Serial mutations in a nanobody aimed at a pds5-like cohesion protein

The target is sister chromatid cohesion protein pds5-like from Mesangiospermae, possibly one domain of it; the binder is a nanobody. Residues are numbered sequentially along each chain.

Target sequence: MSSSEQELEEQLKETGNSLLNTPSATDELLKLLDDANDLLDNVEQGPPRSMQDALLPLMKALISNELLRHSDVDVKLSVASCLTQITRITAPDAPYDDERMKV

Starting nanobody sequence: EVQLVESGGGLVQPGGSLRLSCAASGRTSGVGVFGWFRQAPGQEREFVALIAWAIGYTDYSDSAKGRFTISRDNAKNTVYLQMNSLKPEDTGVYFCAAFGARRPRESYWGQGTQVTVSS

Structure prediction before any mutation:
């Protein structure tokens, strides 16, 4: 594993953990979601196990009630974009089961 | 470079239904989210519904929940908005929008289709 992949994994974990403690200020939340989208751009489909593990906090945060049910439209768009990228990354496997997507 | 063409608008009585269509063409592979927005005269454009294309996730504004359904046809690259139990306050121009999967702030918009709910 290269040092740039190690940095990506660390940033993904940090960003996911920050989103699990959802900021109350919408501007702060949007910055974190934009950071998450940028990091996800660097993850190839079918990543190795260590990268899959690094994604877990972010994947969990994105389907939380705080994010899935957020009222701000820009937040909705950013969450949907992150989920779309995660689906690309895990394809052909589904990233979530049907019960996790129920809100 | 995504082109969006809406259709299905018209005049309908309160309580009626309409189905809007949005045909997408061009470089659609980079699109992550499609949405419907509406604008009444003198009002700001407001969110109605979205669908995350790859996963089928949907979300709605409070005014649309329970009455409107967004859906997709992957084979036709087409997004639909089924509008039931229409009210005069639903009157406006309805726009289809597409948002980049990697750049959710990059947006593409159709020209809009008029929906008028009036007796």
């Amino acid at each position: 594993m290269s040092s740039s992949e190690q940095e990506l994994e660390e940033q993904l974990k940090e960003t996911g953990n920050s989103l699990l403690n959802t900021p109350s200020a919408t501007d702060e939340l949007l910055k974190l979601l934009d950071d998450a989208n940028d990091l996800l751009d660097n993850v190839e489909q079918g990543p190795p196990r260590s990268m899959q593990d690094a994604l877990l906090p972010l994947m969990k945060a994105l389907i939380s009630n705080e994010l899935l049910r957020h009222s701000d439209v820009d937040v909705k768009l950013s969450v949907a974009s992150c989920l779309t990228q995660i689906t690309r990354i895990t394809a052909p496997d589904a990233p979530y089961d049907d019960e996790r997507m129920k809100v | 470079e995504v082109q969006l063409v809406e259709s299905g608008g018209g005049l309908v009585q309160p309580g009626g239904s309409l189905r809007l269509s949005c045909a997408a063409s061009g470089r659609t592979s980079g699109v992550g989210v499609f949405g419907w927005f509406r604008q009444a005269p003198g009002q700001e454009r407001e969110f109605v519904a979205l669908i995350a294309w790859a996963i089928g996730y949907t979300d709605y504004s409070d005014s649309a929940k329970g009455r409107f359904t967004i859906s997709r046809d992957n084979a036709k690259n087409t997004v639909y908005l089924q509008m039931n139990s229409l009210k005069p306050e639903d009157t406006g121009v309805y726009f289809c929008a597409a948002f980049g999967a990697r750049r959710p702030r990059e947006s593409y918009w159709g020209q809009g289709t008029q929906v008028t709910v009036s007796s």

All structures and binding outcomes here are computed predictions of interface quality, and no experiment stands behind them.

1. Trial 1 tests L50D in CDR2, with the starting design as the template. As long as L50D is included, the binder is predicted to underperform the template, which stays unchanged. L50 packs against target K76, and D50 forms a salt bridge with that lysine instead. The pose shifts, however, and framework residues F37 and F47 lose their packing on V73, F47 also leaving K76. The new charge pair probably does not repay that lost aromatic contact.

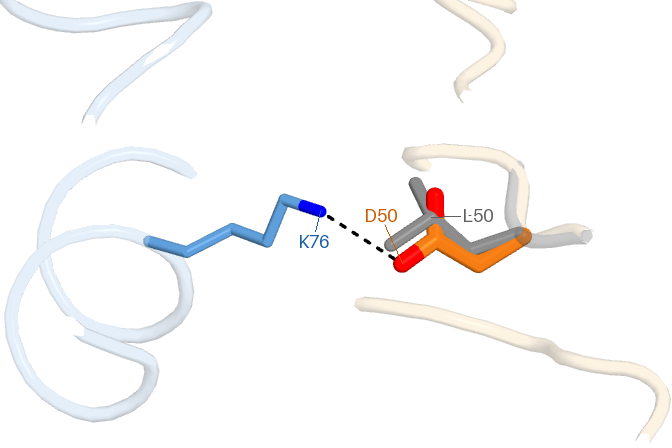
Close-up of L50D with target residue K76, the old binder laid onto the new pose; the old side chain is gray, the new one orange and the target blue. Throughout, dashed lines are the polar contacts of just the one model drawn; the discussion ignores those that don't recur across predictions.

2. Trial 2 combines D59Y (CDR2) with F99L and P104D (both CDR3). In terms of binding, the trio is predicted to be a large step backward from the template, which is kept. In the template, D59 forms a salt bridge with K76, F99 packs against L77, and P104 rests on L77 and S81. The variant's pose is too uncertain to show what replaces these contacts, so the loss cannot be assigned to any one mutation.

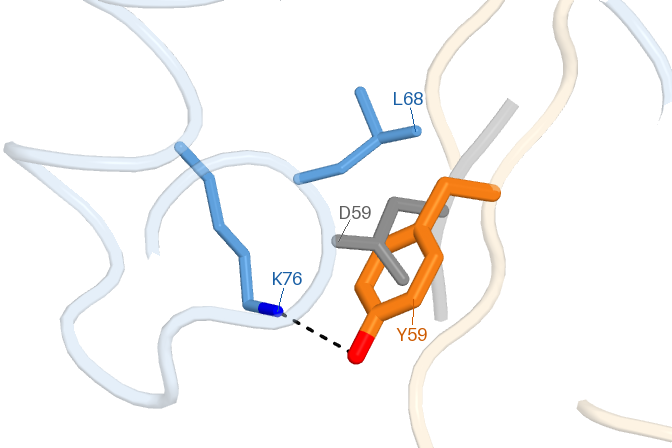
Close-up of D59Y with target residues L68 and K76.

3. Trial 3 combines D59A in CDR2 with P104L and R105L in CDR3. With these mutations, the overall complex is predicted to be more loosely bound, and the template stands. A59 still touches K76 but gives up the salt bridge. L104 sits only loosely near L77, S78 and S81, while L105 loses the salt bridge to D34 and the hydrogen bond to S78 that R105 makes. Uncharged side chains cannot replace these charge pairs, a likely part of the cost.

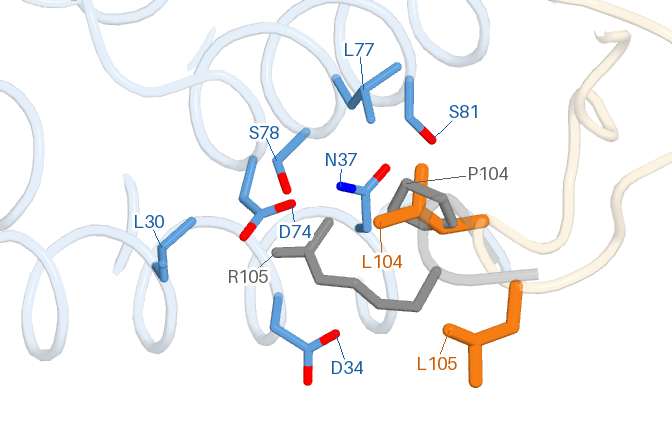
Close-up of P104L and R105L with target residues including D34, D74, L77 and S78.

4. Trial 4 combines G32Q (CDR1), A54Q (CDR2) and F99I (CDR3). As long as all three are included, the binder is predicted to underperform the template by a wide margin; the template remains. G32 and A54 are small residues in light contact with the target, near T84 and, for A54, T87. F99 packs against L77. No reliable pose emerges for the variant, so the contacts cannot say which change does the damage.

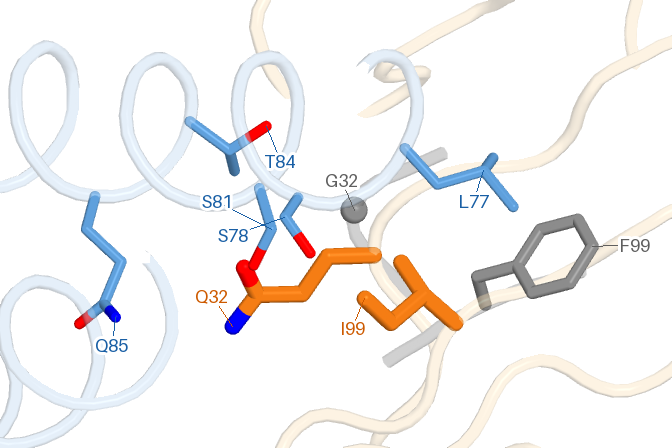
Close-up of G32Q and F99I with target residues including L77, S81 and T84.

5. Trial 5 combines I55F and Y57V in CDR2 with P104W in CDR3. In terms of binding, the set is predicted to be far worse than the template, which is retained. F55 keeps L83 and T87 and adds P95 and Y96; W104 adds D74 and S78 to L77 and S81. V57 loses the side-chain hydrogen bond Y57 makes to the backbone of L68, and R105 loses its bond to S78. The added packing makes so large a drop hard to explain from contacts alone.

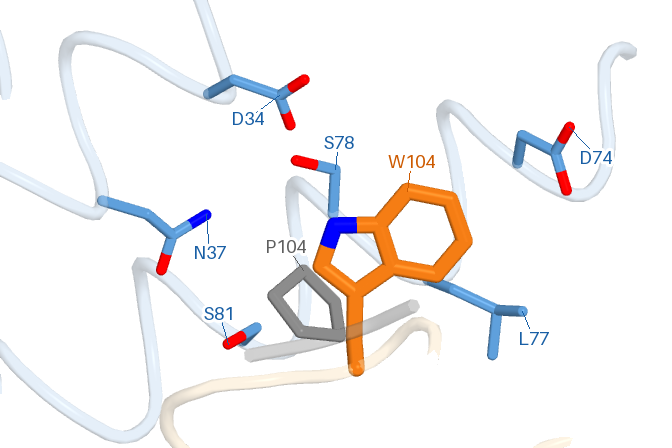
Close-up of P104W with target residues including D74, L77, S78 and S81.

6. Trial 6 tests R103N in CDR3. With R103N, the overall complex is predicted to be about as tightly bound as before, and the template is not replaced. Neither R103 nor N103 holds a steady contact with the target, which probably explains the small effect. Nearby, R105 exchanges its salt bridge with D34 for one with D74 and adds a side-chain hydrogen bond to the D74 backbone.

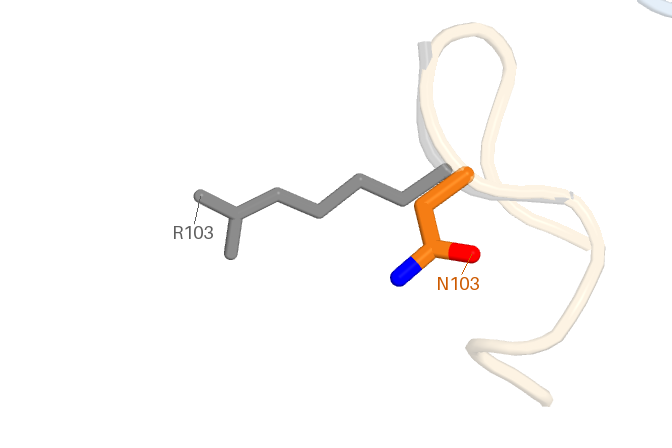
Close-up of R103N, with no target residue close enough to be drawn.

7. Trial 7 combines V33Y (CDR1) with A101Q and P104Y (CDR3). As long as the three are included, the binder is predicted to fall far short of the template, which carries on. V33 touches only A80, whereas Y33 reaches L77, A80 and S81 and hydrogen-bonds to the backbone of S81. Q101 gains a hydrogen bond from its own backbone to S81. Y104, however, has none of P104's steady packing on L77 and S81. That loss may contribute, but the trial does not isolate it.

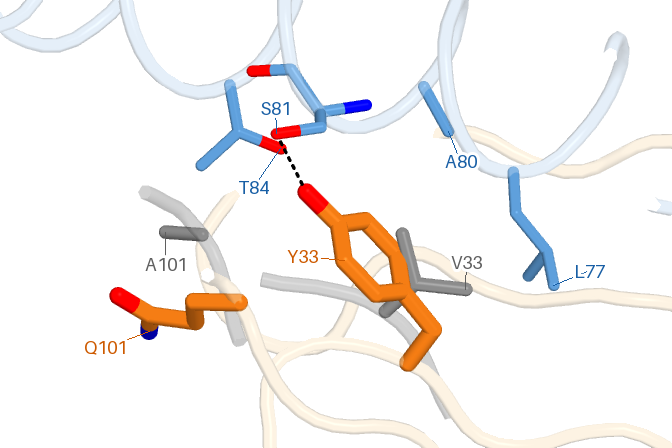
Close-up of V33Y and A101Q with target residues L77, A80, S81 and T84.

8. Trial 8 tests Y57L in CDR2. In terms of binding, Y57L is predicted to be an improvement over the template, and the mutated design becomes the new template. L57 keeps the packing on L68 but cannot make the tyrosine's side-chain hydrogen bond to that residue's backbone. The contacts therefore do not explain the gain; they suggest only that this hydrogen bond is dispensable here.

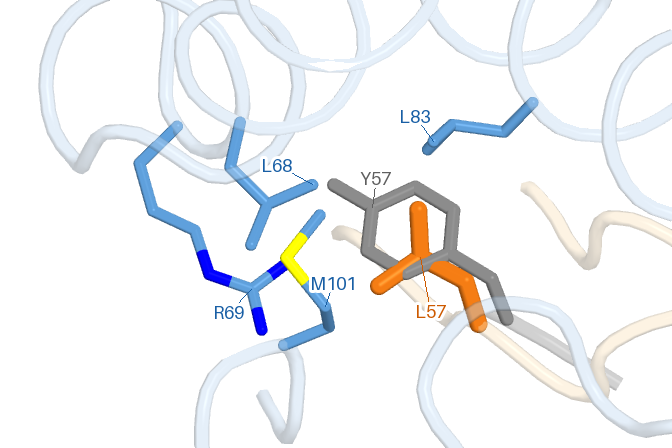
Close-up of Y57L with target residues L68, R69, L83 and M101.

9. Trial 9 combines L50K, I55F and L57W, all in CDR2. With this trio, the overall complex is predicted to be much more loosely bound, so the template is unchanged. L50 packs against K76, I55 against L83 and T87, and L57 against L68. The variant has no dependable pose. K50 would bring a positive charge towards K76, a plausible source of repulsion, though the two bulky aromatic replacements could equally be at fault.

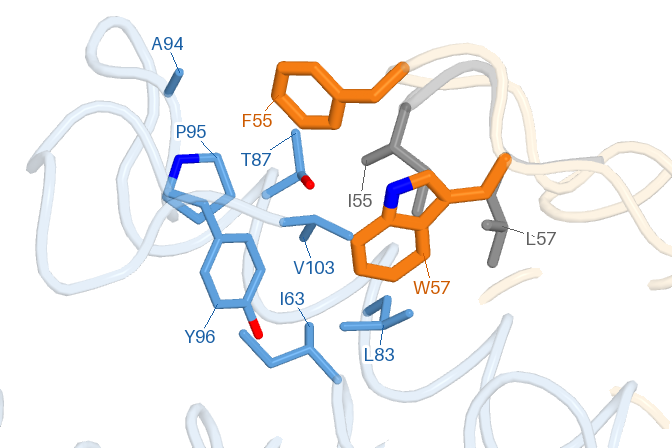
Close-up of I55F and L57W with target residues including L83, T87, P95 and Y96, the variant laid onto the earlier design's pose.

10. Trial 10 tests R102K in CDR3. As long as R102K is included, the binder is predicted to track the template closely, and the template is kept. K102 preserves the packing and salt bridge with D41, as well as the backbone hydrogen bond to N37. It also no longer sits near the like-charged R88. Lysine and arginine are both positive, which likely explains why the swap is tolerated.

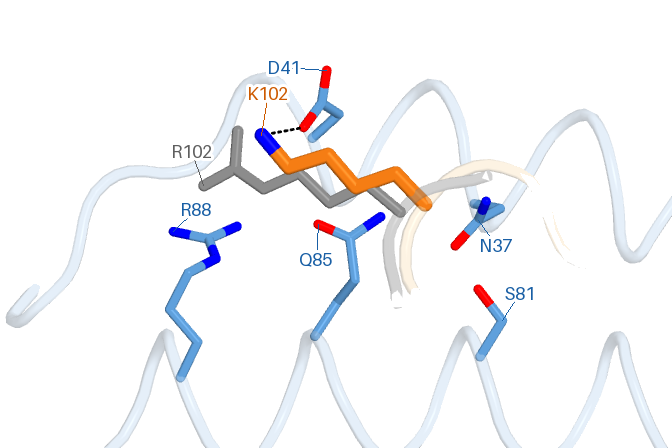
Close-up of R102K with target residues including N37, D41 and R88.

11. Trial 11 combines G32L (CDR1) with A101Q and R102L (CDR3). In terms of binding, the combination is predicted to be far behind the template, which holds. L32 gains packing on S81 and T84. Q101 loses the backbone hydrogen bond to S81, and L102 loses both its backbone bond to N37 and the salt bridge with D41. R105 also drops its salt bridge with D34. Leucine has no charge to offer D41, a probable contributor to the loss.

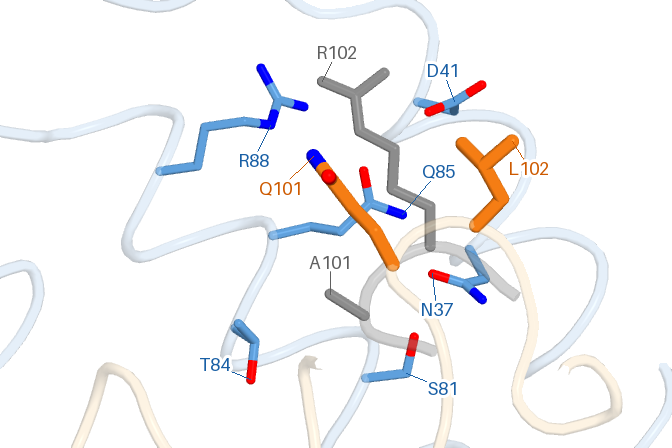
Close-up of A101Q and R102L with target residues including N37, D41, S81 and Q85.

12. Trial 12 combines V33I (CDR1), D59Q (CDR2) and A101V (CDR3). With these mutations, the overall complex is predicted to be more tightly bound, and the design becomes the new template. I33 packs against A80 and S81 where V33 touches L77. Q59 trades salt bridges with R69 and K76 for a side-chain hydrogen bond to the L68 backbone, and adds packing on V103. V101 keeps the backbone bond to S81, adds one to N37, and packs against T84 and Q85. The larger apolar side chains at 33 and 101 may help, but the gain belongs to the set.

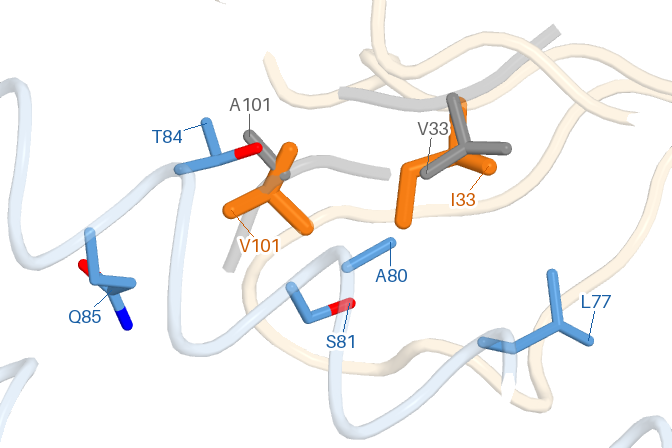
Close-up of V33I and A101V with target residues L77, A80, S81, T84 and Q85.

13. Trial 13 combines A54P and T58I in CDR2 with F99L in CDR3. As long as the three are included, the binder is predicted to underperform the template, which is retained. P54 gains packing on T87, and L99 still packs against L77. I58 loses the backbone-to-backbone hydrogen bonds that T58 shares with M101 and V103, and F37 loses V73. The missing backbone bonds may account for part of the decline.

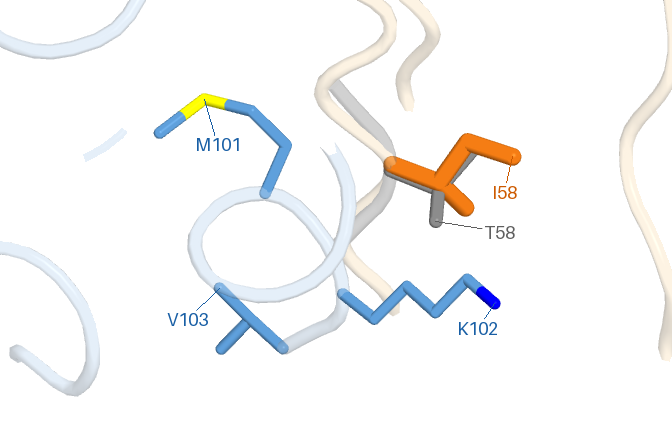
Close-up of T58I with target residues M101, K102 and V103.

14. Trial 14 combines L57Y in CDR2 with R102K and R103N in CDR3. In terms of binding, the set is predicted to be an improvement over the template and replaces it. Y57 packs against L68, A80, L83 and M101, where L57 reaches only A80 and M101. K102 keeps its contacts with N37 and D41, N103 has no steady partner, and R105 gains a salt bridge with D74. The tyrosine's larger aromatic surface may favor this apolar patch, but the trial does not separate the three changes.

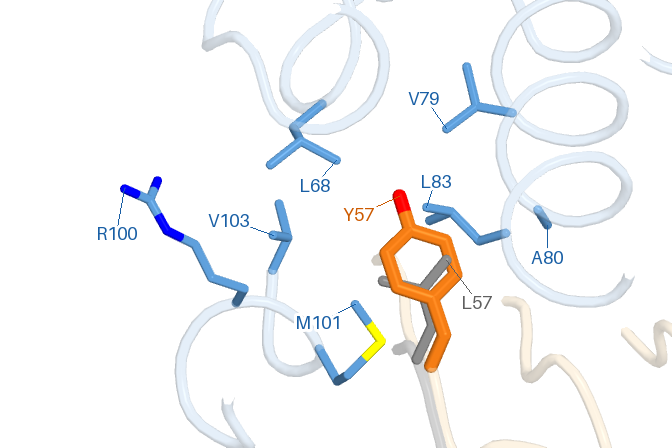
Close-up of L57Y with target residues including L68, A80, L83 and M101.

15. Trial 15 tests I33T in CDR1. With I33T, the overall complex is predicted to be just about as tightly bound, and the template does not change. T33 keeps A80 but loses L77 and S81, and I55 lets go of T84 and T87. In return, Y57 reaches V79, P104 regains S81, and the backbone of G100 hydrogen-bonds to S81. These gains may offset the smaller side chain.

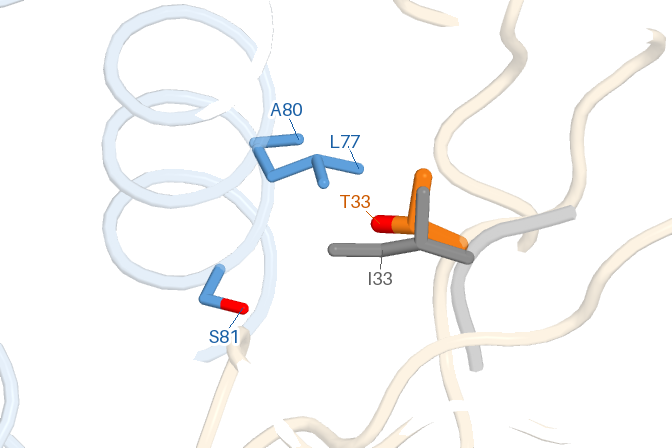
Close-up of I33T with target residues L77, A80 and S81.

16. Trial 16 tests R105N in CDR3. As long as R105N is included, the binder is predicted to underperform the template badly, and the template stays. R105 forms salt bridges with D34 and D74 and hydrogen bonds to S78 and the D74 backbone; N105 has no steady contact. I33 and P104 also lose L77. Asparagine is shorter and neutral, so it probably cannot serve the two aspartates.

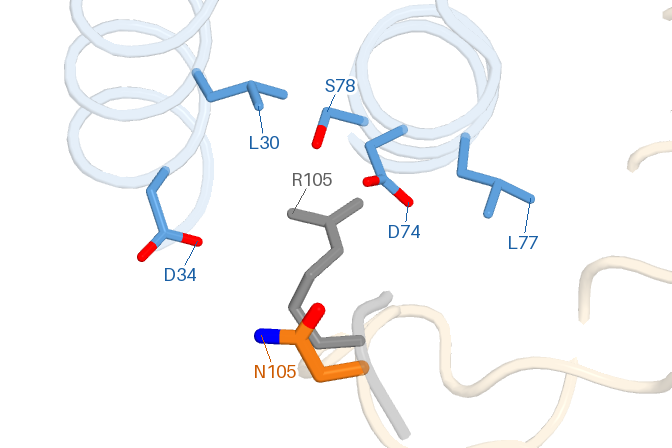
Close-up of R105N with target residues including D34, D74, L77 and S78.

17. Trial 17 combines A52D and Y57R in CDR2 with P104L in CDR3. In terms of binding, the trio is predicted to be a large step backward from the template, which is kept. A52 lies close to A80 and T84, Y57 packs against L68, A80, L83 and M101, and P104 against L77. The variant's pose cannot be trusted in detail. Placing charges at 52 and 57, beside mostly apolar residues, is a plausible problem.

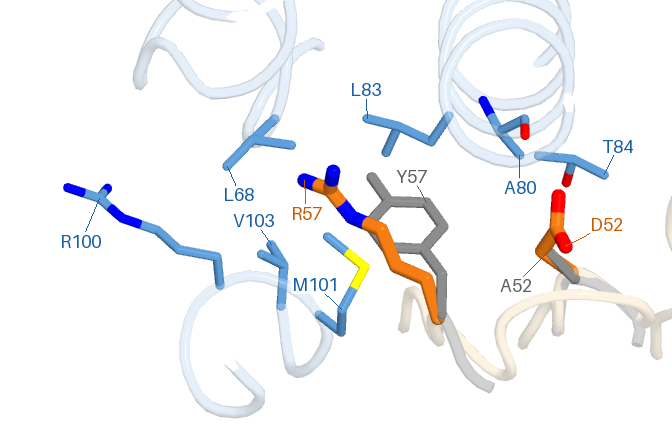
Close-up of A52D and Y57R with target residues including L68, A80, L83 and T84, the variant laid onto the earlier design's pose.

18. Trial 18 combines L50R and Y57L in CDR2 with V101M in CDR3. With these mutations, the overall complex is predicted to be far more loosely bound, leaving the template in place. R50 hydrogen-bonds to the V73 backbone and packs against L77, but leaves K76. L57 loses L68 and L83, M101 loses the backbone bond to N37, and F37 loses V73. The shrinking apolar contact may matter, though no single mutation can be blamed.

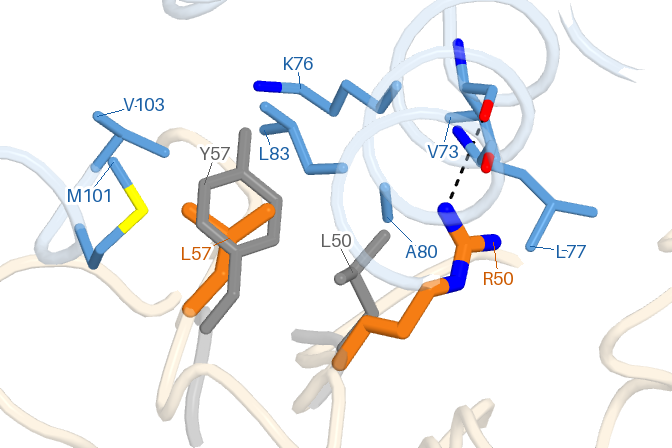
Close-up of L50R and Y57L with target residues including V73, K76, L77 and L83.

The best design overall is the one from trial 14, predicted to be far better than the start. It carries V33I, D59Q, A101V, R102K and R103N; position 57 is tyrosine, as it was originally.

Final nanobody sequence: EVQLVESGGGLVQPGGSLRLSCAASGRTSGVGIFGWFRQAPGQEREFVALIAWAIGYTQYSDSAKGRFTISRDNAKNTVYLQMNSLKPEDTGVYFCAAFGVKNPRESYWGQGTQVTVSS

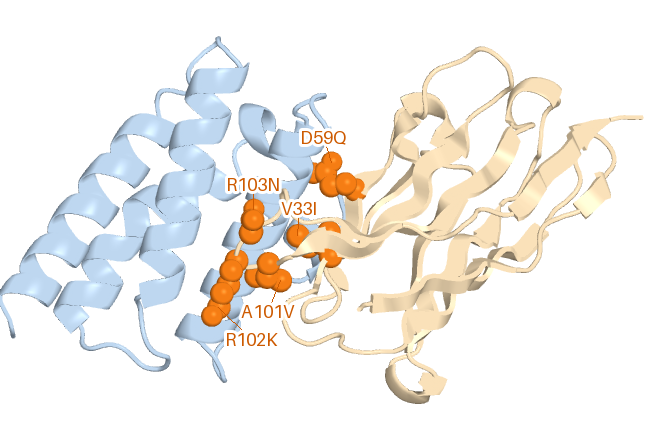
The whole final complex, with the target pale blue, the binder pale orange and the side chains that differ from the start shown as orange spheres.

What this target wants from a binder, as the predictions have it, is positive charge beside its aspartates and well-fitted apolar contact along its helices. The clearest case is position 105, where arginine serves D34 and D74 and asparagine alone is very costly. Position 102 favors arginine or lysine facing D41; leucine appears only in a failing set.

At position 50, leucine is favored: aspartate alone is worse, and lysine and arginine occur only in failing sets. Position 57 accepts tyrosine or leucine, depending on the surrounding design, while valine, tryptophan and arginine appear only in losing combinations. Position 33 tolerates valine, isoleucine and threonine. Valine at 101 belongs to an improving set, whereas glutamine and methionine do not.

Other preferences are less certain because the mutations come grouped. The predictions favor keeping F99, P104 and I55, whose replacements all sit in losing sets, and glutamine at 59. Position 103 looks permissive. What to avoid is losing the charge at 105, placing charge at 50, and, more tentatively, adding bulk at 32 or 54 or disturbing the packing of F37 on V73.